Student: The target is a DNA-binding protein from Rhodobacterales, possibly one domain of it: MTAAATNLYLSVDQVALRYNVSKDSIWRWKRKGDFPAPVKLGGTTTRWRLADIEQWEVELACGFVASLSFEPDALMGR
The starting binder is a nanobody, numbered sequentially rather than by an antibody scheme: QVQLQESGGGLVQAGGSLRLSCAASGTDSIIDVMGWYRQAPGKERELVAGINIVGITNYADSVKGRFTISRDNAKNTVYLQMNSLKPEDTAVYYCAVRLHHASGYGGSADYWGQGTQVTVSS

Predicted structure:
């Protein structure tokens, strides 16, 4: 696999752009534990691993398929 | 508490178009899925279209090719562009959202709008 154009680590700005949300939204998601945890590069620089972001997106896609019916009867816990 | 504000419904002639909007507010949680259901008189409520935060969509077969769902994550707003409307599309349209739940993936919507009437005259 050629990775010449792929960022292995994303800044908060790049993550916010990916989902079209504010940086504040990314920090809130991280704080609540609903979003992949970042890493510290060099002890001071906060970044997200692209692989962790992509895995989280796979999990969302799987959850979306499981919830394909917003149909009340099929998925209302019955 | 999540609040959903729907707009864009109304009366339109067959073949016409409408665009529904639904803005969600009142939560810091990730809104995983946003979507639209509809209910016509004497019928069960049915899914029309859904879209998740990464842009994966699902449509009822009866609206494929005519309706387009989209979302603006910066505004927590979902849109339904309804083209080539038919009298059979007449219904109350409900916005629905599901929040992301770290402990599991529920099937039902967490919050529902009050509904907006769409009436398509022949």
């Amino acid at each position: 696999m050629t990775a010449a154009a792929t960022n292995l680590y994303l800044s908060v700005d790049q993550v916010a752009l990916r989902y079209n949300v504010s940086k504040d939204s990314i920090w809130r998601w991280k704080r609540k534990g609903d979003f992949p945890a970042p890493v510290k590069l060099g002890g001071t620089t906060t970044r997200w691993r692209l692989a962790d972001i992509e895995q989280w997106e796979v999990e969302l896609a799987c959850g979306f398929v499981a919830s394909l019916s917003f149909e009340p009867d099929a998925l209302m816990g019955r | 508490q999540v609040q959903l504000q729907e707009s864009g419904g109304g009366l339109v002639q067959a073949g016409g178009s409408l665009r529904l909007s639904c803005a969600a507010s009142g939560t810091d949680s990730i809104i995983d899925v946003m979507g639209w259901y509809r209910q016509a008189p004497g019928k069960e409520r049915e899914l029309v279209a859904g879209i998740n935060i990464v842009g994966i969509t699902n449509y009822a077969d009866s609206v494929k090719g005519r309706f387009t769902i989209s979302r603006d994550n910066a505004k927590n707003t979902v849109y339904l562009q309804m083209n080539s409307l038919k009298p059979e599309d007449t219904a109350v349209y409900y916005c629905a959202v599901r929040l992301h739940h770290a402990s599991g993936y529920g099937g039902s919507a967490d919050y529902w709008g009050q509904g907006t009437q769409v009436t398509v005259s022949s």
Where do they meet?

Tutor: The site is mostly helical. On the target, Trp29, Trp56, Leu60, Phe64 and Leu68 offer hydrophobic surface, with Arg28, Asp34 and Glu57 nearby. The binder's CDR1 reaches the two tryptophans, CDR2 gathers around Phe64, and CDR3 touches Asp34 and Ser67. Every structure and outcome here is computed, with no lab measurement behind it.

Student: What do Gly50→Ser and Ser108→Tyr do to the starting binder?

Tutor: They are predicted to be neutral. Ser50 rests against the target's Phe64, which glycine only grazed. Position 108 trades a faint contact with the target's Phe70 for one with Gly63, so the new ring finds little to do. The start remains the running best.

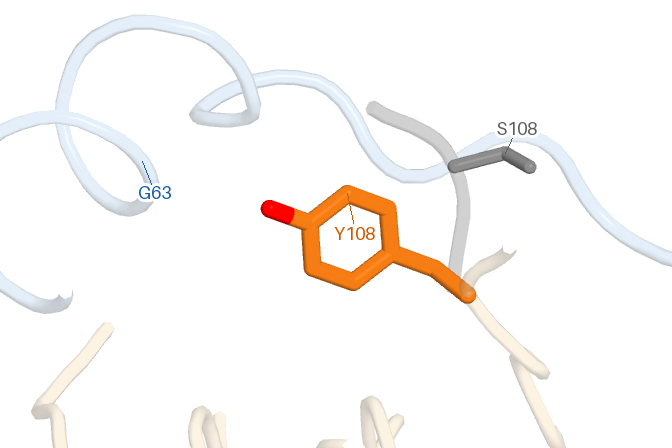
Ser108→Tyr near the target's Gly63, with the old binder laid onto the new pose, the old side chain gray, the new one orange and target residues blue. The close-ups each come from a single predicted structure, whose polar contacts are dashed; the description keeps to bonds found in a majority of the models.

Student: And His100→Tyr, in CDR3?

Tutor: Predicted affinity increases. Histidine lay against the target's Asp34, while tyrosine also reaches Trp56 and Leu60. The longer aromatic side chain probably covers that hydrophobic patch better. The pose shifts, and the binder's Ala102 gains a backbone hydrogen bond to Asp34. This becomes the running best.

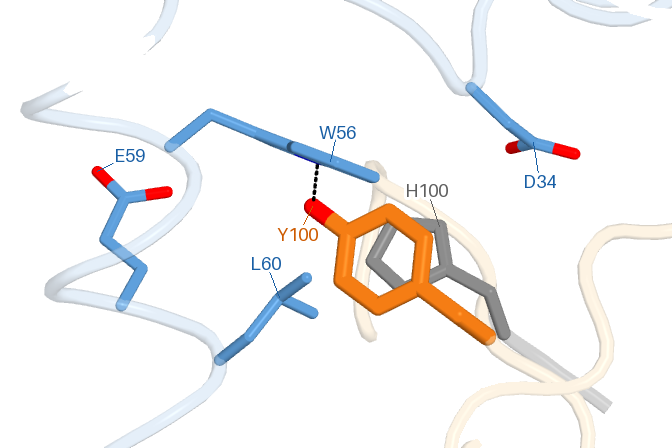
His100→Tyr with the target's Asp34, Trp56, Glu59 and Leu60.

Student: What about Ser29→Pro, Gly50→Lys, Arg98→Ser and Tyr100→Ser together?

Tutor: Predicted affinity is about unchanged, so none is kept. In a shifted pose, Lys50 hydrogen-bonds to the target's backbone at Phe64, Val65 and Ser67. Meanwhile Pro29 has no lasting contact, Ser98 gives up arginine's packing on the target's Ser67 and Phe70, and Ser100 only skims the patch tyrosine covered. Gains and losses may cancel.

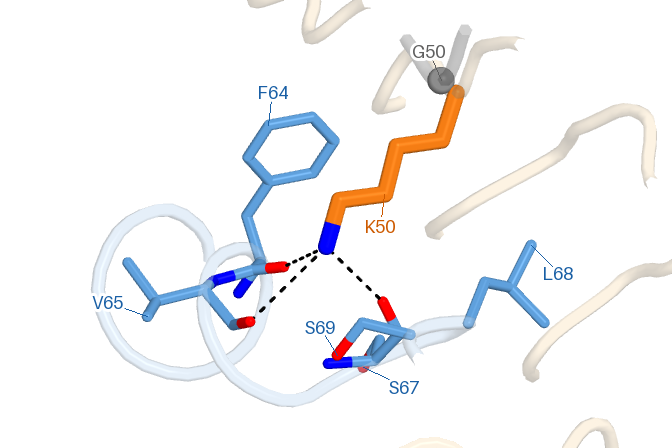
Gly50→Lys with the target's Phe64, Val65, Ser67, Leu68 and Ser69.

Student: How about Ile30→Leu, Asp32→Trp, Ile51→Phe and Ala96→Glu?

Tutor: That mutant is a poorer predicted binder and is dropped. The pose moves, and Leu30 keeps the target's Trp29 and Trp56 but loses Asp34. Trp32 adds packing on the target's Leu60, Gly63, Phe64 and Ser67, while positions 51 and 96 still make little or no contact. Phe51 or Glu96 might strain the nanobody's own fold, but no mutation can be singled out.

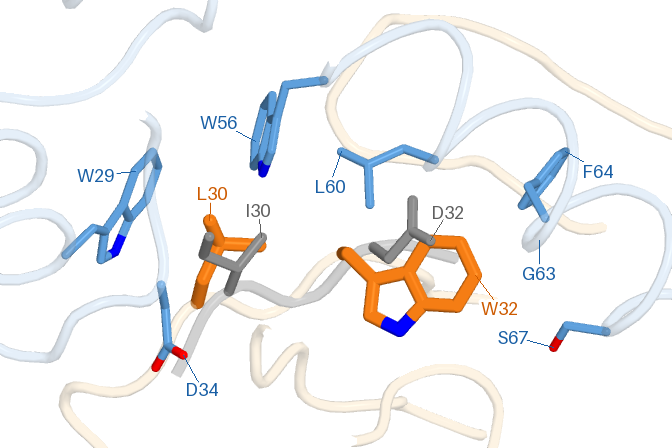
Ile30→Leu and Asp32→Trp with the target's Trp29, Asp34, Trp56, Leu60 and Phe64.

Student: What happens with Ile56→Leu and Gly107→Arg?

Tutor: The pair is predicted to be beneficial and joins the running best. Leu56 lies on the target's Ala61 and Phe64 just as isoleucine did, and position 107 has no stable contact before or after. The contacts don't explain the gain.

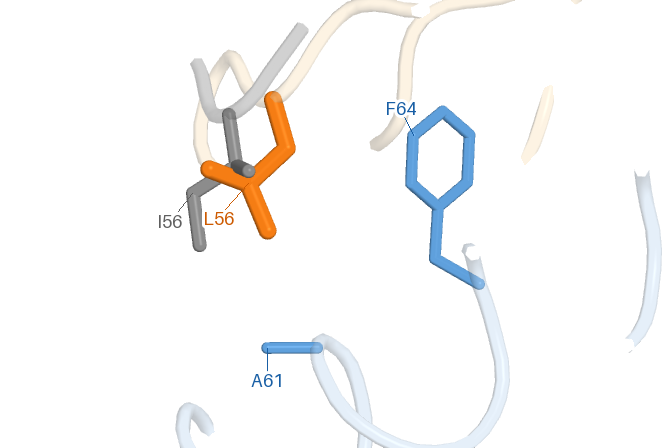
Ile56→Leu with the target's Ala61 and Phe64.

Student: And Thr57→Gly with Ala102→Lys?

Tutor: Predicted affinity decreases, so both are discarded. Position 57 only brushes the target's Phe64 either way. Ala102 both packed against and hydrogen-bonded to the target's Asp34, whereas Lys102, in a shifted pose, merely grazes Gly33. Losing that hold may be the cost, though Gly57 could also loosen CDR2.

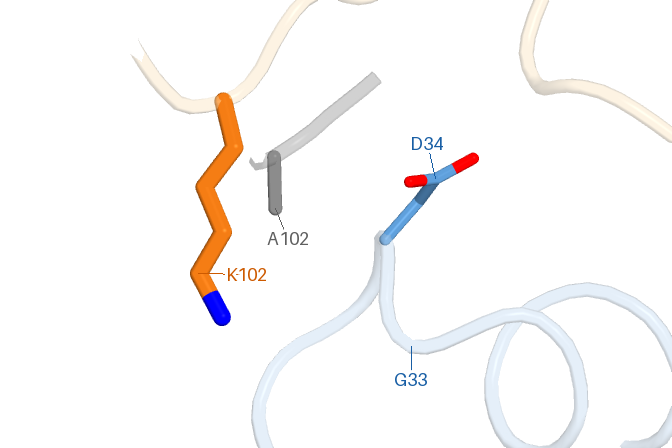
Ala102→Lys with the target's Gly33 and Asp34.

Student: What of Ile51→Ser, Asn52→Ile, Thr57→Ile and Tyr100→Arg?

Tutor: They are predicted to be highly deleterious and are not kept. Previously, Asn52 sat on the target's Phe64, with Ile51 and Thr57 at its fringe, and Tyr100 covered Asp34, Trp56 and Leu60. The mutant has no reliable predicted placement, so there are no new contacts to interpret.

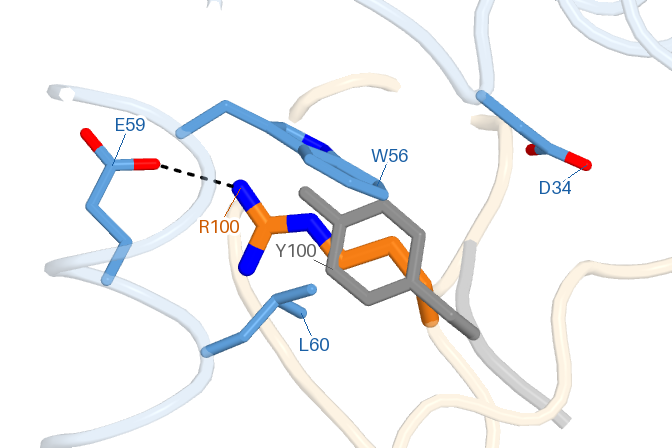
Tyr100→Arg with the target's Asp34, Trp56, Glu59 and Leu60.

Student: And Asn52→Asp with Tyr111→Ile?

Tutor: This is a far poorer predicted binder, also dropped. Asp52 still lies against the target's Phe64, and position 111 stays out of contact. A negative charge against an aromatic face could be costly, or Tyr111 may support the CDR3 loop. This mutant can't separate the two.

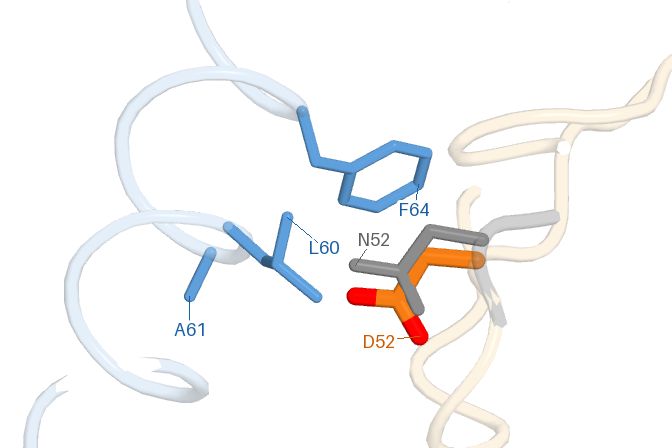
Asn52→Asp with the target's Leu60, Ala61 and Phe64.

Student: How do Ser29→Thr, Asn52→Ser, Leu56→Trp and Arg98→Gly fare?

Tutor: Predicted affinity decreases sharply, and the running best stands. Ser52 still meets the target's Phe64, and Trp56 of the binder still meets Ala61 and Phe64. Position 29 stays marginal, and Gly98 loses arginine's light contacts. The pose shifts and the Ala102 hydrogen bond disappears. Each mutant so far that replaces Asn52 does very badly, which suggests it matters, but each carries other mutations.

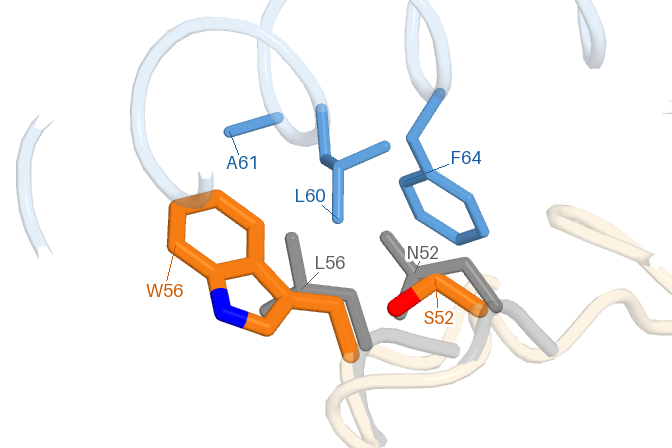
Leu56→Trp and Asn52→Ser with the target's Leu60, Ala61 and Phe64.

Student: What does Tyr100→Arg do alone?

Tutor: It is predicted to be harmful, so tyrosine stays. Arginine still reaches the target's Trp56 and Leu60, but loses the packing on Asp34 and a hydrogen bond that tyrosine makes to Trp56 in the running best. A flexible, charged chain probably fits here less well than a flat ring, even with an aspartate nearby.

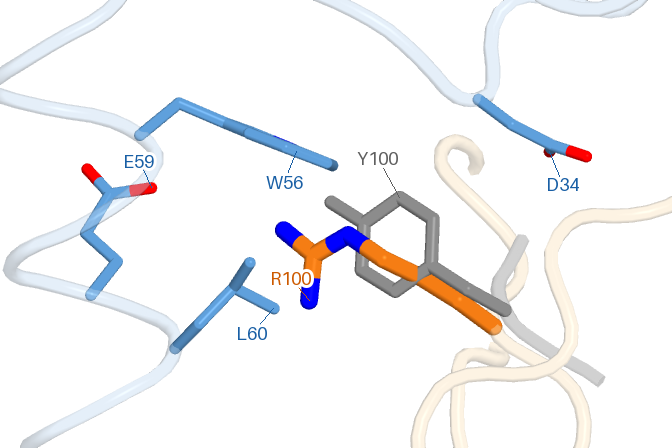
Tyr100→Arg alone, with the target's Asp34, Trp56, Glu59 and Leu60.

Student: And Asn58→Phe?

Tutor: It is predicted to be harmless but no help, and isn't adopted. Both side chains pack against the target's Phe64 and Leu68. The ring gains no new partner, so extra hydrophobicity here apparently buys little.

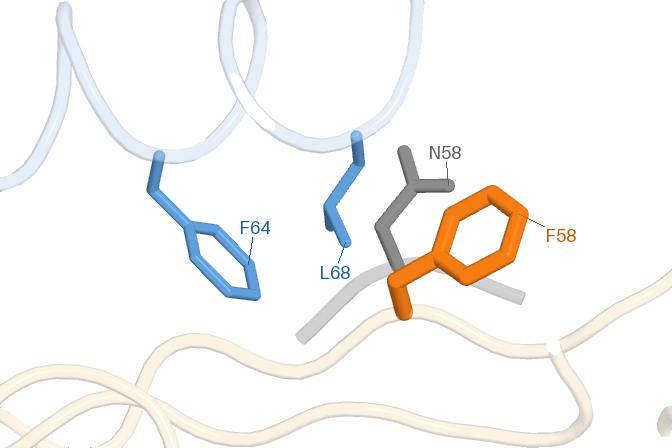
Asn58→Phe with the target's Phe64 and Leu68.

Student: What about Asp28→Gly with Ala102→Trp?

Tutor: The mutant is a poorer predicted binder and is set aside. Gly28 replaces a salt bridge to the target's Arg28 with a backbone hydrogen bond. Trp102 keeps the hold on the target's Asp34 and spreads onto Phe35, Pro36 and Trp56. The lost charge pair may outweigh that packing, or the bulky ring may itself be a burden.

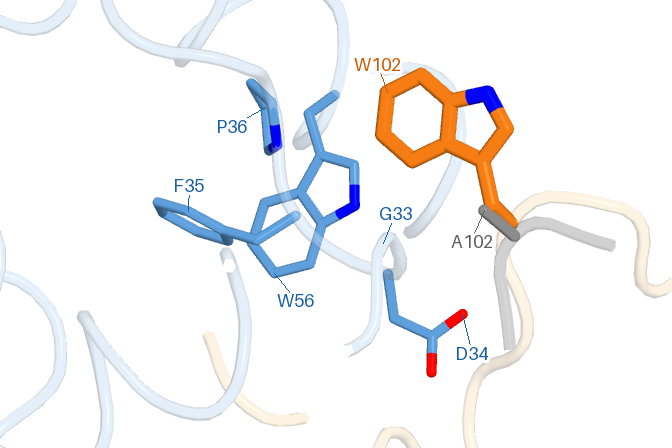
Ala102→Trp with the target's Gly33, Asp34, Phe35, Pro36 and Trp56.

Student: And Gly50→Ser by itself?

Tutor: It is predicted to be neutral, so glycine stays. Serine again firms up the contact with the target's Phe64, but the pose shifts and the binder's Leu47 comes off the target's Leu68. That looks like an even trade.

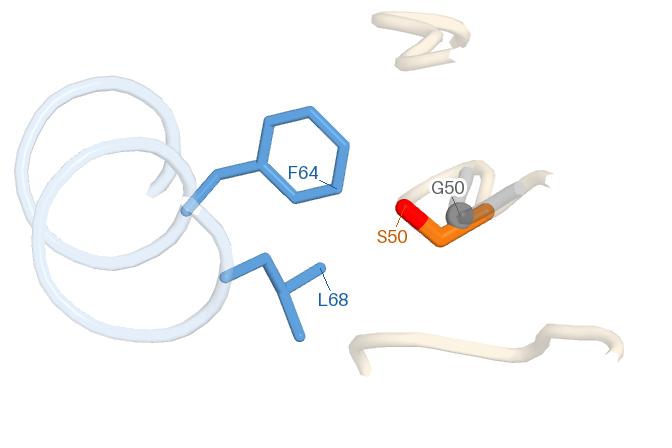
Gly50→Ser with the target's Phe64 and Leu68.

Student: What does Ala102→Gly do?

Tutor: Predicted affinity decreases, and alanine is retained. The pose moves, and both the packing and the backbone hydrogen bond to the target's Asp34 vanish. Glycine has the same backbone groups, so alanine's methyl probably helps seat the loop where that bond can form.

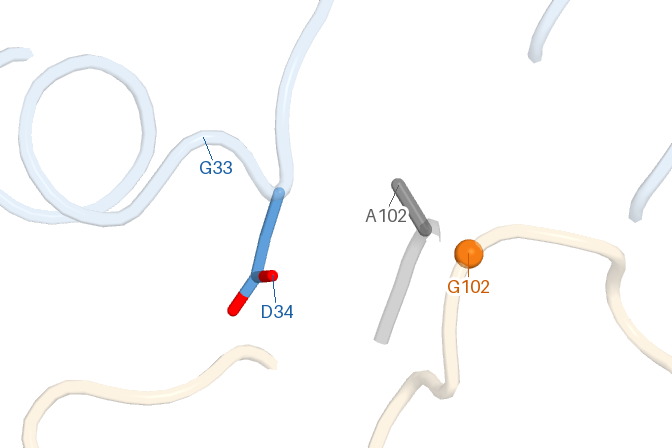
Ala102→Gly with the target's Gly33 and Asp34.

Student: And Val54→Leu, in CDR2?

Tutor: It is predicted to be helpful and enters the running best. Valine packed only on the target's Glu57, while leucine also reaches Tyr19 and Leu60. One more carbon seems to let it fill the space between those hydrophobic side chains.

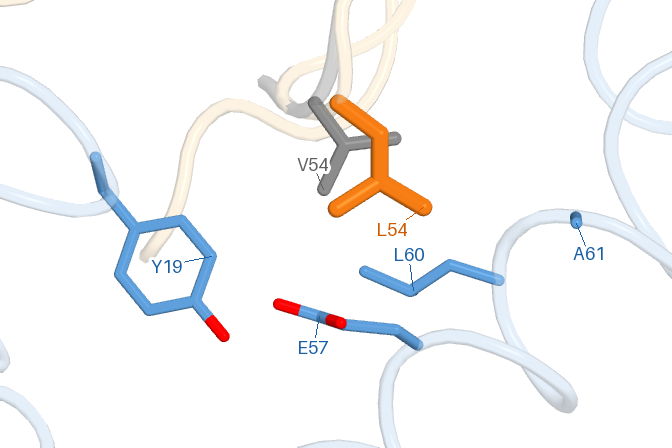
Val54→Leu with the target's Tyr19, Glu57, Leu60 and Ala61.

Student: How about Val33→Ala with Leu56→Ile?

Tutor: They are predicted to be deleterious and are dropped. Val33 touched the target's Phe64, Ser67 and Phe70, but alanine reaches only Phe64. Ile56 keeps the target's Ala61 and Phe64, while the binder's Ala102 loses Asp34. Either the smaller side chain or the return to isoleucine could be responsible.

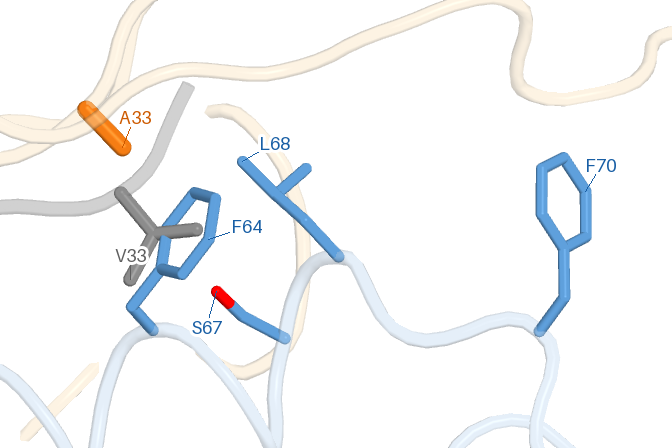
Val33→Ala with the target's Phe64, Ser67, Leu68 and Phe70.

Student: What about Ile30→Leu, Gly106→His, Ser108→Glu and Ala109→Pro?

Tutor: This is a better predicted binder and becomes the running best. In a shifted pose, Leu30 keeps the target's Trp29, Asp34 and Trp56, loses Phe35 and gains a backbone hydrogen bond to Asp34. His106 newly packs on the target's Leu75, while positions 108 and 109 stay out of contact. Ala102 lets go of Asp34, so that bond is dispensable here, perhaps because Leu30 supplies one. Leu30 also appeared in a poorer mutant, and none of the four can claim the credit alone.

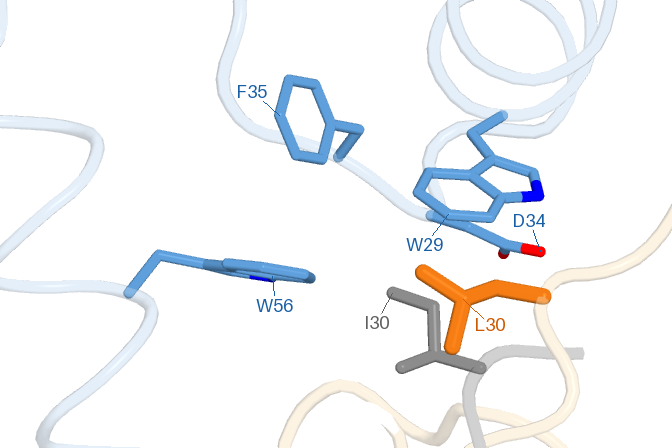
Ile30→Leu with the target's Trp29, Asp34, Phe35 and Trp56.

Student: And Val33→Ile?

Tutor: Predicted affinity stays about level, so valine remains. In this pose either side chain packs only on the target's Phe64, and the added carbon finds nothing new.

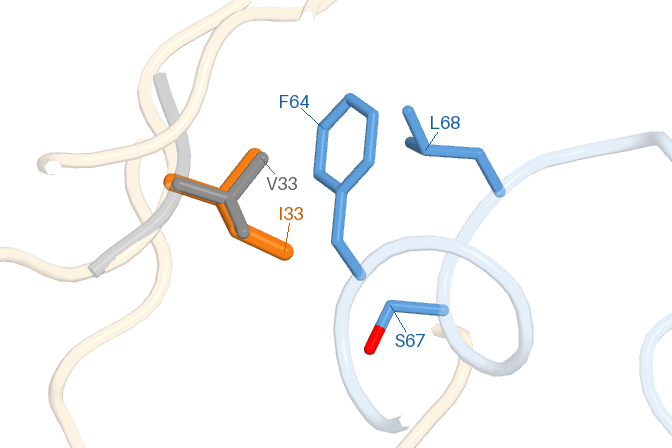
Val33→Ile with the target's Phe64, Ser67 and Leu68.

Student: Which design is best overall?

Tutor: The one carrying Ile30→Leu, Val54→Leu, Ile56→Leu, His100→Tyr, Gly106→His, Gly107→Arg, Ser108→Glu and Ala109→Pro. It is a far better predicted binder than the start, with a confidently modelled interface.
Its sequence is: QVQLQESGGGLVQAGGSLRLSCAASGTDSLIDVMGWYRQAPGKERELVAGINILGLTNYADSVKGRFTISRDNAKNTVYLQMNSLKPEDTAVYYCAVRLYHASGYHREPDYWGQGTQVTVSS

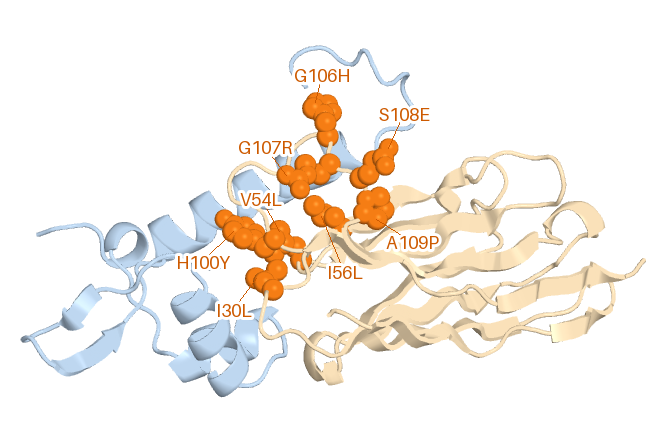
The whole final complex, with the target pale blue, the binder pale orange and side chains that differ from the start as orange spheres.

Student: So what does this target want from a binder?

Tutor: The predictions favor well-fitted cover of its hydrophobic surface. The clearest cases are tyrosine at binder position 100, over the target's Trp56 and Leu60, and leucine at 54, between Tyr19, Glu57 and Leu60. Aliphatic side chains at binder positions 30 and 53 cover the target's Trp29, while Val33, Asn52, Leu56 and Asn58 surround its Phe64.

Polar contacts complete the modelled interface: the binder's Asp28 pairs with the target's Arg28, and a backbone hydrogen bond reaches Asp34, from Leu30 in the final design and from Ala102 earlier.

The predictions disfavor arginine at 100 and glycine at 102. Less certainly, because other mutations came along, they argue against replacing Asn52, removing Asp28 or shrinking Val33. Extra bulk that reaches no new partner, as at 33 and 58, brings no predicted gain.